# Antibody substitutions against Csm2

The target was the CRISPR type III-A associated protein Csm2 from Thermotogota.

Target sequence: MDNQEALAKKAEEIINEMVNKNARITDTQIRNFMEAAQKSANYLELKIYLQYQAARMKDLREFVTVVVKYLDGEYAETSEYLNRKGEIAYLFGLMARYKKFKDVEAKSPGSGR

Starting Fv, with heavy (HC) and light (LC) chains each numbered sequentially: VH: EVQLVESGAEVVKPGASVKMSCKASGYTFTDYAIHWIKQTPGQGLEWIGAIYPYNGKTSYTQKFKVKATLTSDKSSSTAYMQLSSLTSEDSAVYFCARVAVLQLYEFAYWGQGTSVTVSS VL: DIVMTQSPASLTVSLGQRATISCRASKSISLLGVNLLHWYQQRPGQPPKLLIYLASNLESGVPARFNGSGSGTDFTLNIHPVEEEDAATYYCQHTLESPRTFGSGTKLEIK

This is the structural model for those sequences.
């Protein structure tokens, strides 16, 4: 995945799905996942972190489910995580910024954190 | 309710091919991989491989890379496995399976199995 | 490939007694304190059924008489007290990496 435009399109797709489902995910929570991607030594470590957060916080379950679906298809079968984690972090960063824009646009007072 | 329903038993001749199906319902088909597992009578379970329906990517155990071909059809929520150049060693029950929602690849959902008998 | 070694291959246990099944991985299947080891039950003529995930967690609907333990390379499934419906073959499986291999199975019979 060498195309940053494709990652931006995927970020918009995921966040639009979360907004349409009224998911209560915040840009801060998404940035925490961006940091986890950078800190993880391999994809399975990142996946364990994501699943732990979804188990702990009900509001994260839809987001994590959708994100893991994409990440598994792209990264679970690759051995080059350290070379590719920047793509994953970039994706989360774009999602966090887009979520913030959608929150301002939607004016959702109860779920925006 | 998640359900995986497999196609019926097959009796085939050596050298032929067989294609079996696994129809998924009760969830969004493109959200999860479909895994395939071989069970030889009186023996254990062997993971064959997986297909990720949203992008069509596949992964195989090395032993099965030539033997098996995994495909899927998003519009019918159906995964397929074709086995080629059949021998008596391919006689087995073949399961499809899907992982749990909060997945670390444990198989929470299984089809009922497709029995393949290769006989001359 | 990670080899999963189960023992015994079969055992016969009286009703109400304890059945103990061992599973050993050829290398550690723990990552970040998580044991990527699962147990399945397969009754005759049925598909496998997930029993225990991540070494020690019971799948929904599984009775408390099933208990999984262990870490790293050595894992144990205990059934106490054994009941008639427990007659089945039990498989362990790791999911640390591809291929996700199974143990050879342990057949439990009730006498």
């Amino acid at each position: 995945m060498d195309n940053q435009e494709a990652l931006a399109k995927k970020a918009e797709e995921i966040i639009n799905e979360m907004v349409n489902k009224n998911a209560r995910i915040t840009d801060t929570q998404i940035r925490n996942f961006m940091e986890a991607a950078q800190k993880s030594a391999n994809y399975l470590e990142l996946k364990i972190y994501l699943q732990y957060q979804a188990a702990r916080m009900k509001d994260l379950r839809e987001f994590v489910t959708v994100v893991v679906k994409y990440l598994d298809g792209e990264y679970a079968e690759t051995s080059e995580y350290l070379n590719r984690k920047g793509e994953i972090a970039y994706l989360f960063g774009l999602m966090a910024r887009y979520k913030k824009f959608k929150d301002v646009e939607a004016k959702s007072p109860g779920s925006g954190r | 309710e998640v359900q995986l329903v497999e196609s019926g038993a097959e009796v085939v001749k050596p050298g032929a091919s067989v294609k079996m199906s696994c129809k998924a319902s009760g969830y969004t088909f493109t959200d999860y991989a479909i895994h395939w597992i071989k069970q030889t009578p009186g023996q254990g379970l062997e993971w064959i491989g997986a297909i990720y329906p949203y992008n069509g990517k596949t992964s195989y155990t090395q032993k099965f890379k030539v033997k098996a071909t995994l495909t899927s059809d998003k519009s019918s929520s159906t995964a397929y496995m074709q086995l080629s150049s059949l021998t008596s060693e391919d006689s087995a029950v073949y399961f499809c399976a899907r992982v749990a929602v909060l997945q670390l690849y444990e198989f929470a959902y299984w089809g009922q199995g497709t029995s393949v008998t290769v006989s001359s | 490939d990670i080899v999963m070694t189960q023992s015994p291959a079969s055992l016969t246990v009286s009703l109400g007694q304890r059945a103990t099944i061992s599973c050993r991985a050829s290398k550690s299947i723990s990552l970040l304190g998580v044991n990527l080891l699962h147990w399945y039950q397969q009754r005759p003529g049925q598909p496998p059924k997930l029993l225990i995930y991540l070494a020690s967690n019971l799948e929904s609907g599984v009775p408390a008489r099933f208990n999984g333990s262990g870490s790293g390379t050595d894992f144990t499934l205990n059934i106490h007290p054994v009941e008639e419906e427990d007659a089945a073959t039990y498989y362990c499986q790791h999911t640390l990496e591809s291929p996700r291999t199974f143990g050879s199975g342990t057949k439990l019979e009730i006498k």

All structures and outcomes here came from computation, and none was measured in an experiment.

1. Changing HC leucine 104 to methionine, in CDR-H3, was predicted to strengthen binding. Leucine lay against target Lys47 and Ile48, and methionine kept those contacts while also reaching Leu44. Its longer, flexible side chain probably covered this greasy helical patch better. HC Gln103 gained a hydrogen bond to target Lys47, although HC Tyr52 lost one to target Glu77. This mutant became the working design.

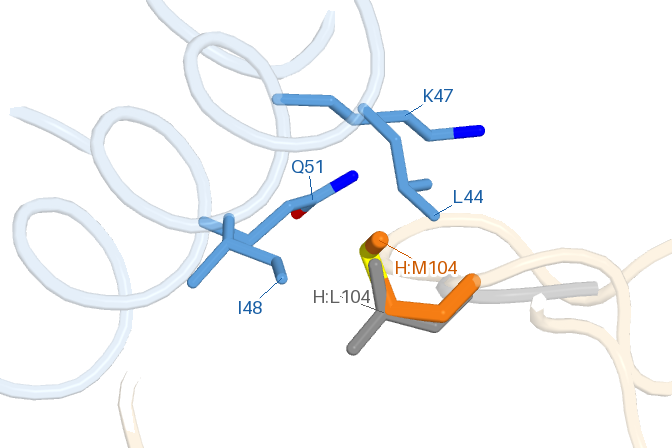
HC leucine 104 to methionine beside target Leu44, Lys47, Ile48 and Gln51, with the old side chain gray, the new one orange and target residues blue. Here and below, any dashes link polar atoms that lie close in one sampled model; the text goes by what most predictions agree on, which may be fewer bonds.

2. HC tyrosine 54 to glutamine and HC tyrosine 105 to phenylalanine together had a positive predicted effect. In CDR-H2, Tyr54 had only grazed target Lys10 and Glu74, whereas the glutamine hydrogen-bonded to the backbone of target Tyr70. In CDR-H3, Phe105 kept the ring's contacts with target Leu44, Lys47 and Ala76 and added Asp72. HC Tyr52 and HC Ser59 also gained hydrogen bonds to target Glu77. This mutant alone could not divide the credit, and both substitutions were carried forward.

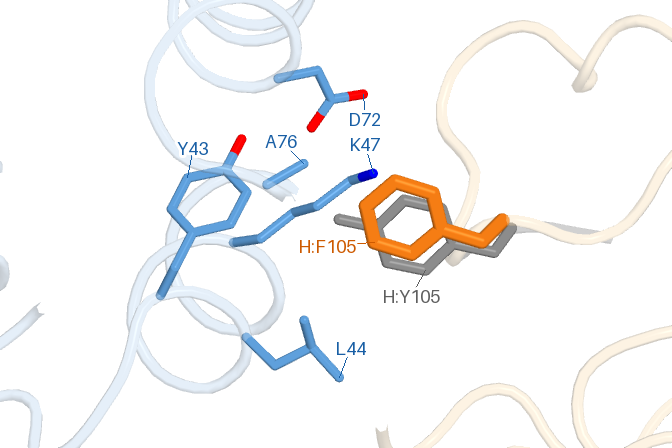
HC tyrosine 105 to phenylalanine, with target Tyr43, Leu44, Lys47, Asp72 and Ala76.

3. HC alanine 100 to leucine was predicted to weaken binding greatly. Neither residue made steady contact with the target, so the bulkier side chain probably acted by disturbing CDR-H3. HC Leu102 gained a backbone hydrogen bond to target Gln51 but left Arg61, and the hydrogen bonds from HC Gln103 to target Lys47 and HC Ser59 to target Glu77 disappeared. Alanine was kept.

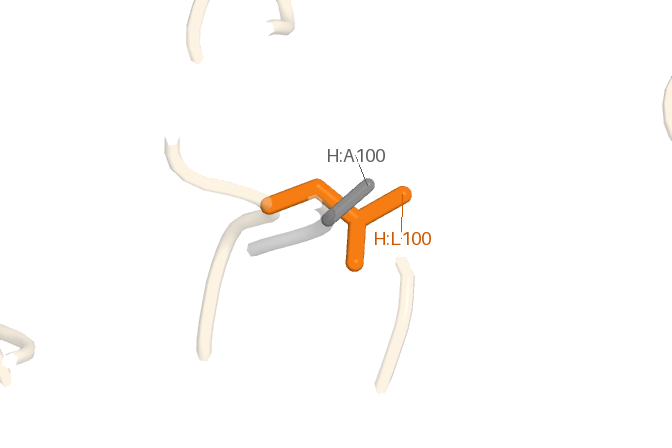
HC alanine 100 to leucine, with no target residue near enough to draw.

4. The predicted effect of HC leucine 102 to glutamate was strongly negative. Leucine had rested against target Gln51 and Arg61. Glutamate made a backbone hydrogen bond to Gln51 but no salt bridge to the arginine, which suggested that the site favored a nonpolar shape over an opposite charge. Further along CDR-H3, HC Gln103 lost its side-chain hydrogen bonds to target Lys47 and Asp72, and HC Met104 left target Leu44. Leucine stayed.

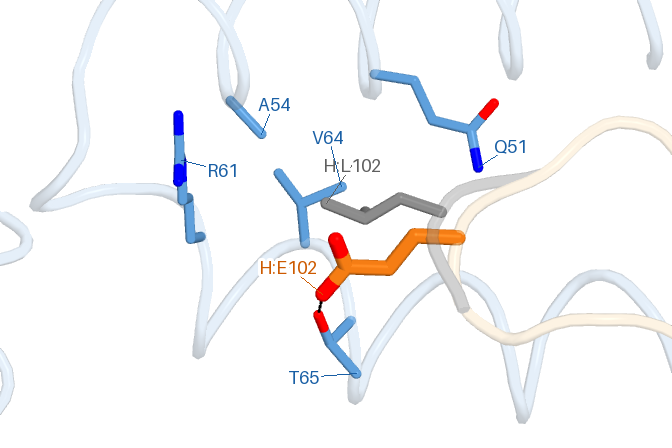
HC leucine 102 to glutamate, with target Gln51, Ala54, Arg61, Val64 and Thr65.

5. HC aspartate 31 to threonine, in CDR-H1, sharply weakened predicted binding. Aspartate had formed a salt bridge with target Lys69, which the neutral threonine only brushed. Losing the charge pair may have loosened the wider interface, since HC Tyr52 and HC Gln103 also lost hydrogen bonds to target Glu77 and Lys47, respectively. The working design kept aspartate.

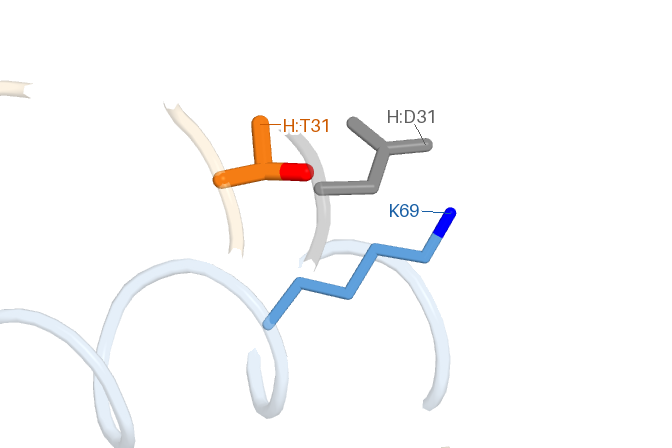
HC aspartate 31 to threonine, with target Lys69.

6. A mutant combining HC tyrosine 52 to asparagine with LC leucine 32 to phenylalanine had a strongly negative predicted effect. HC Tyr52 had covered target Asp72 and Gly73 and hydrogen-bonded to Glu77, while LC Leu32 had touched target Glu45. The mutant could not be placed reliably on the target, so its contacts were unknown. Removing the tyrosine ring or adding bulk in CDR-L1 could each have been responsible, and neither substitution was retained.

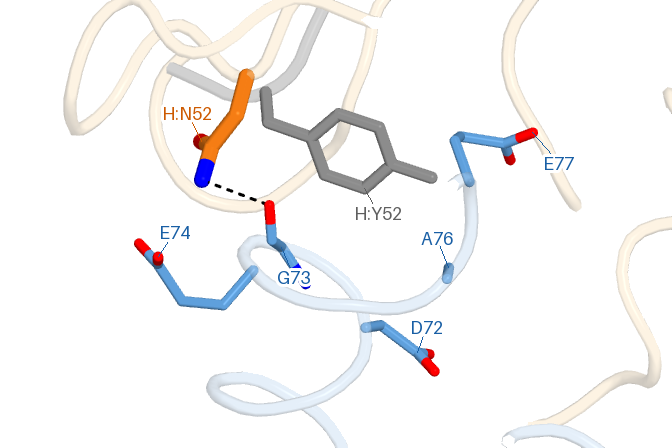
HC tyrosine 52 to asparagine, with target Asp72, Gly73, Glu74, Ala76 and Glu77.

7. LC serine 98 to glutamine, in CDR-L3, left predicted binding essentially unchanged. Serine had been at the edge of contact with target Glu77, and the longer glutamine formed a hydrogen bond to it. That carboxylate already had partners in the binder, so another may have added little. Serine remained in the working design.

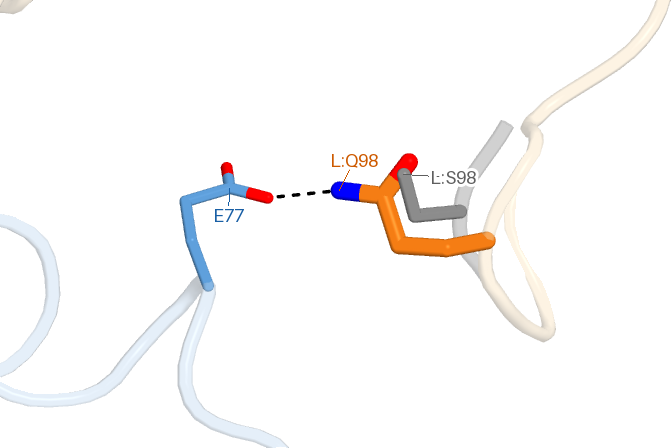
LC serine 98 to glutamine, with target Glu77.

8. For HC leucine 102 to proline, the predicted effect was large and negative. Leucine had lain against target Gln51 and Arg61, but the mutant gave no dependable model of the complex. Proline shortens the nonpolar reach, restricts the backbone and removes its amide hydrogen, any of which could have upset CDR-H3. It was not adopted.

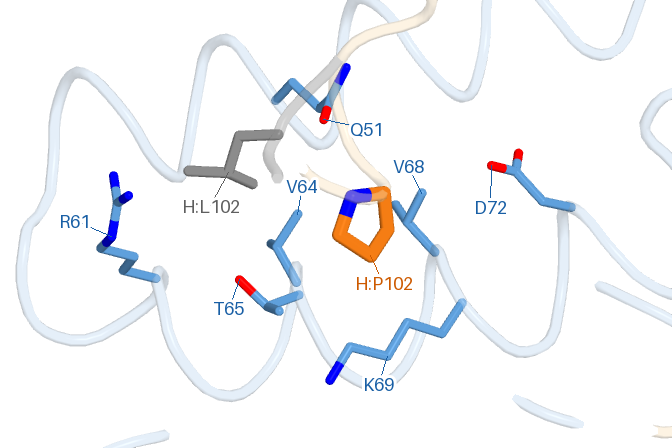
HC leucine 102 to proline, overlaid on the working design's pose, with target Gln51, Arg61, Val64, Thr65, Val68, Lys69 and Asp72.

9. HC phenylalanine 107 to methionine was predicted to strengthen binding. This position at the base of CDR-H3 had no steady target contact before or after, and the only gain was that HC Gln54 settled against target Tyr70. The contacts did not explain the result well, though a more flexible side chain may have let the loops seat better. The mutant became the working design.

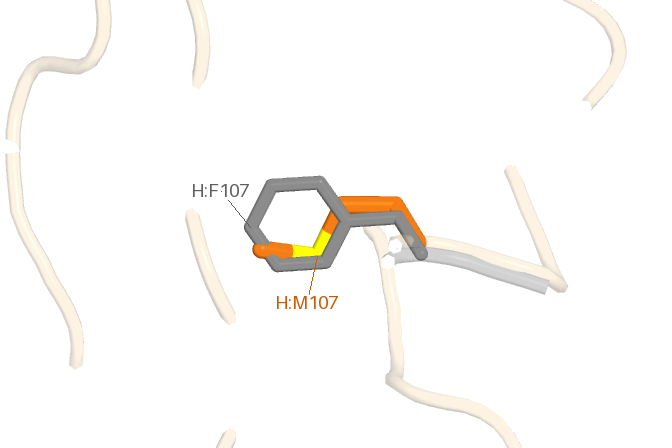
HC phenylalanine 107 to methionine, with no target residue within drawing range.

10. HC aspartate 31 to tryptophan was predicted to weaken binding substantially. The ring still lay against target Lys69 but could not replace the salt bridge. HC Gln54 lost its hold on target Tyr70, and HC Leu102 exchanged target Arg61 for Val64. Since small and large neutral residues had fared alike, the negative charge seemed to be what mattered, and aspartate was kept.

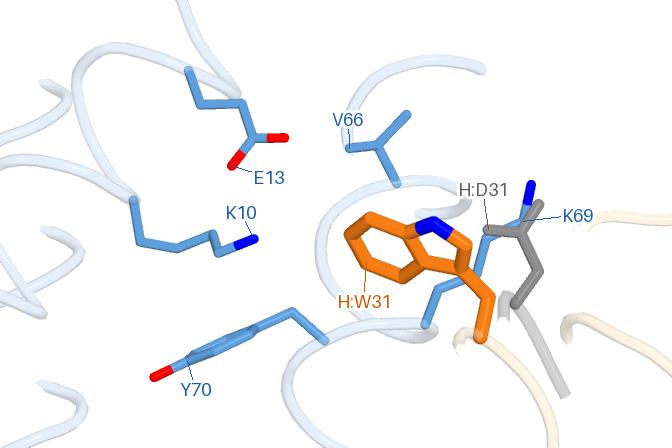
HC aspartate 31 to tryptophan, with target Lys10, Glu13, Val66, Lys69 and Tyr70.

11. Pairing HC glutamine 103 to glutamate with HC phenylalanine 105 to tryptophan gave a strongly negative predicted effect. Glu103 retained the backbone hydrogen bonds to target Lys47 and Gln51 but lost the side-chain bonds to Lys47 and Asp72. Unlike an amide, a charged carboxylate cannot donate a hydrogen bond to aspartate and would tend to repel it. Trp105 added contacts with target Tyr43 and Lys47 and a hydrogen bond to Asp72, while HC Lys57 lost its bond to the target Glu74 backbone. The substitutions were not tested separately, and both were dropped.

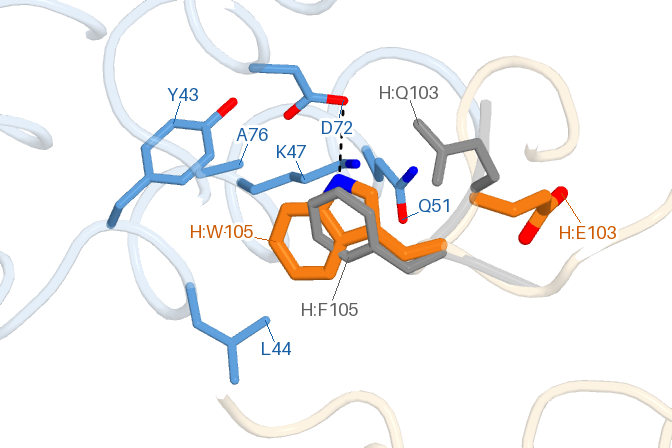
HC glutamine 103 to glutamate and HC phenylalanine 105 to tryptophan, with target Tyr43, Leu44, Lys47, Gln51, Asp72 and Ala76.

12. Predicted binding fell steeply with HC leucine 102 to methionine plus LC leucine 36 to phenylalanine. HC Met102 kept contact with target Gln51 and Thr65 but traded Arg61 for Val64. LC Phe36 pressed against target Leu44 and Ile48, where leucine had only skimmed Leu44. Meanwhile HC Gln103 lost its side-chain hydrogen bonds and its backbone bond to target Gln51. Either substitution might have displaced CDR-H3, and neither was kept.

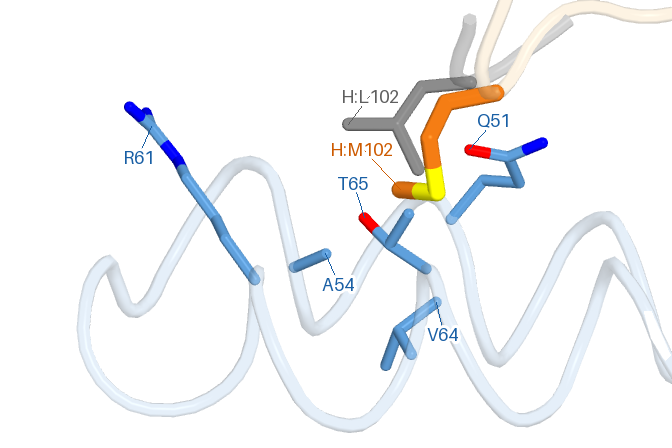
HC leucine 102 to methionine, with target Gln51, Ala54, Arg61, Val64 and Thr65.

13. LC leucine 36 to histidine was predicted to weaken binding. Like phenylalanine, histidine reached target Leu44 and Ile48 more fully than leucine had, and HC Phe105 gained contact with target Lys47. These added contacts did not account for the decline. A ring here may have crowded the patch already occupied by HC Met104, and histidine's polarity may also have carried a cost. Leucine was retained.

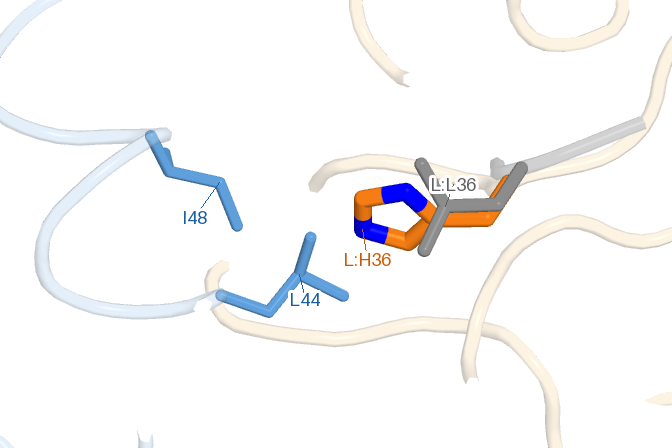
LC leucine 36 to histidine, with target Leu44 and Ile48.

14. Returning HC glutamine 54 to tyrosine had a negative predicted effect. Tyrosine still touched target Tyr70 but lacked the hydrogen bond to its backbone. HC Tyr52 also lost its hold on target Glu77, and HC Lys57 its bond to the target Glu74 backbone. This reversal showed that glutamine was favored in its own right in this background, probably because its amide anchored CDR-H2. Glutamine stayed.

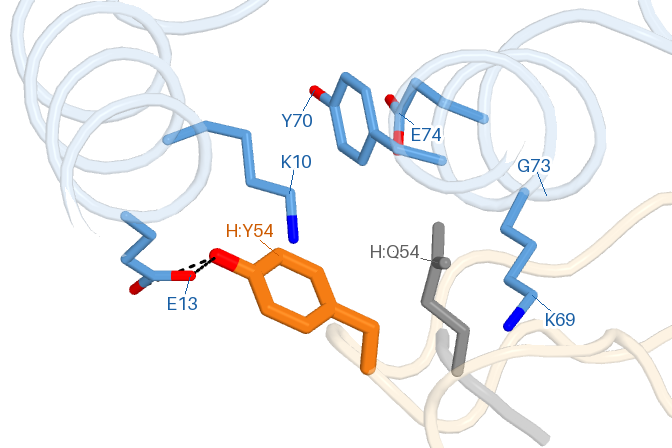
HC glutamine 54 to tyrosine, with target Lys10, Glu13, Lys69, Tyr70, Gly73 and Glu74.

15. LC arginine 100 to histidine, in CDR-L3, was predicted to weaken binding severely. Arginine had formed a salt bridge with target Glu77, whereas the shorter, mostly neutral histidine made no steady target contact. HC Gln54 also lost some contact with target Tyr70, and HC Gln103 its side-chain bond to target Lys47. Both reach and charge appeared important, and arginine was kept.

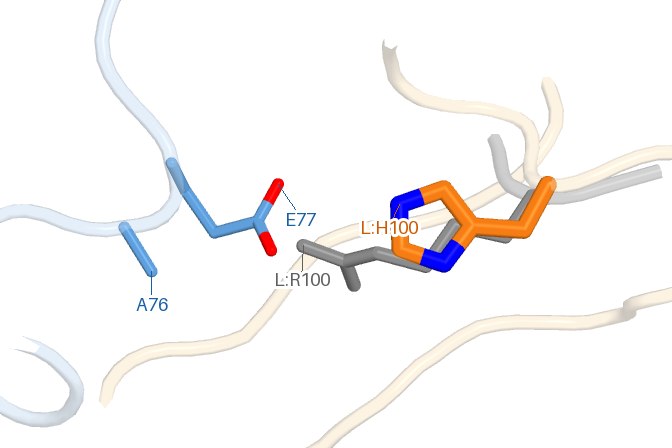
LC arginine 100 to histidine, with target Ala76 and Glu77.

16. The predicted effect of LC leucine 31 to tyrosine, in CDR-L1, was strongly negative. Tyrosine preserved the contacts with target Leu44, Glu45 and Ile48 and added a hydrogen bond to Asn42. However, HC Phe105 shifted from target Leu44 to Lys47, while HC Gln103 and HC Lys57 lost hydrogen bonds to target Lys47 and the Glu74 backbone, respectively. The larger ring probably pushed the heavy chain out of its best position. Leucine remained.

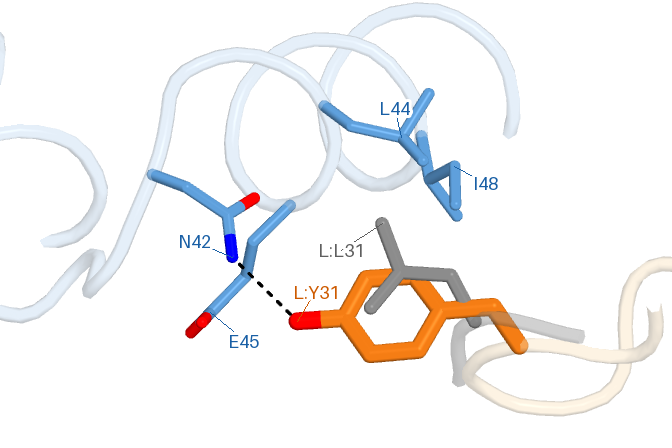
LC leucine 31 to tyrosine, with target Asn42, Leu44, Glu45 and Ile48.

17. HC glutamine 54 to proline produced a large drop in predicted binding. Glutamine had touched target Tyr70 and hydrogen-bonded to its backbone, but proline made no steady contact. HC Tyr52 left target Asp72 and Glu77 and moved onto Glu74. Like tyrosine, proline lacked the anchoring amide, and its rigid backbone may have distorted CDR-H2 as well. It was not carried forward.

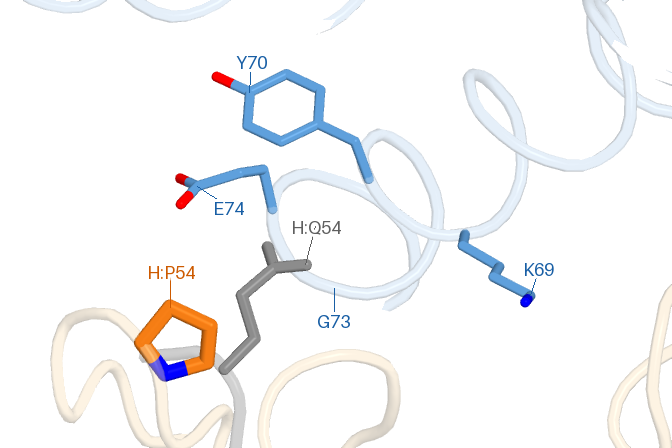
HC glutamine 54 to proline, with target Lys69, Tyr70, Gly73 and Glu74.

The best design was mutant 9, which combined HC tyrosine 54 to glutamine, leucine 104 to methionine, tyrosine 105 to phenylalanine and phenylalanine 107 to methionine with an unchanged light chain. It was predicted to bind far more strongly than the starting Fv, and its interface was modelled with confidence.

Final sequence: VH: EVQLVESGAEVVKPGASVKMSCKASGYTFTDYAIHWIKQTPGQGLEWIGAIYPQNGKTSYTQKFKVKATLTSDKSSSTAYMQLSSLTSEDSAVYFCARVAVLQMFEMAYWGQGTSVTVSS VL: DIVMTQSPASLTVSLGQRATISCRASKSISLLGVNLLHWYQQRPGQPPKLLIYLASNLESGVPARFNGSGSGTDFTLNIHPVEEEDAATYYCQHTLESPRTFGSGTKLEIK

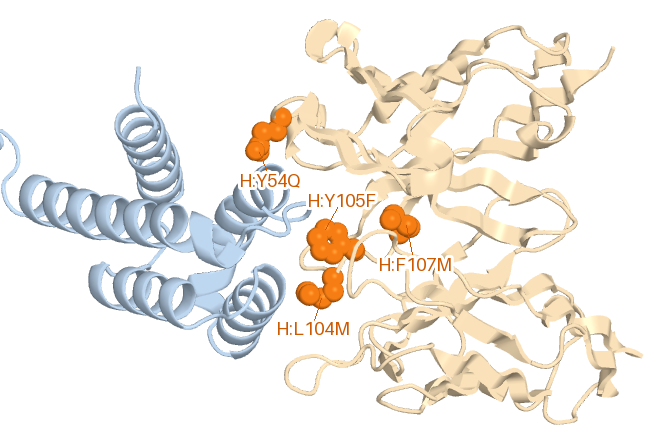
The whole final complex, with the target pale blue, the binder pale orange and side chains that differ from the start shown as orange spheres.

The predictions favored a binder that paired charges with target Lys69 and Glu77, using aspartate at HC 31 and arginine at LC 100. Around target Tyr70 to Glu77, they favored a glutamine amide at HC 54 reaching the backbone, supported by HC Tyr52, Asn55, Lys57 and Ser59. The patch around target Leu44 and Ile48 suited nonpolar side chains of the right size, namely HC Met104 and Phe105 and LC Leu31 and Val34. The best model also had a neutral amide at HC 103 bridging target Lys47 and Asp72, and leucine at HC 102 against target Gln51, Arg61 and Thr65. Away from the contact surface, alanine at HC 100 and methionine at HC 107 were preferred.

The predictions disfavored removing the HC 31 or LC 100 salt bridge, placing proline at HC 54 or 102, introducing glutamate at HC 102, enlarging HC 100 and putting rings at LC 31 or 36. An extra local contact was a poor guide on this target, and mutants that lost the side-chain hydrogen bond from HC Gln103 to target Lys47 were consistently predicted to bind much more weakly.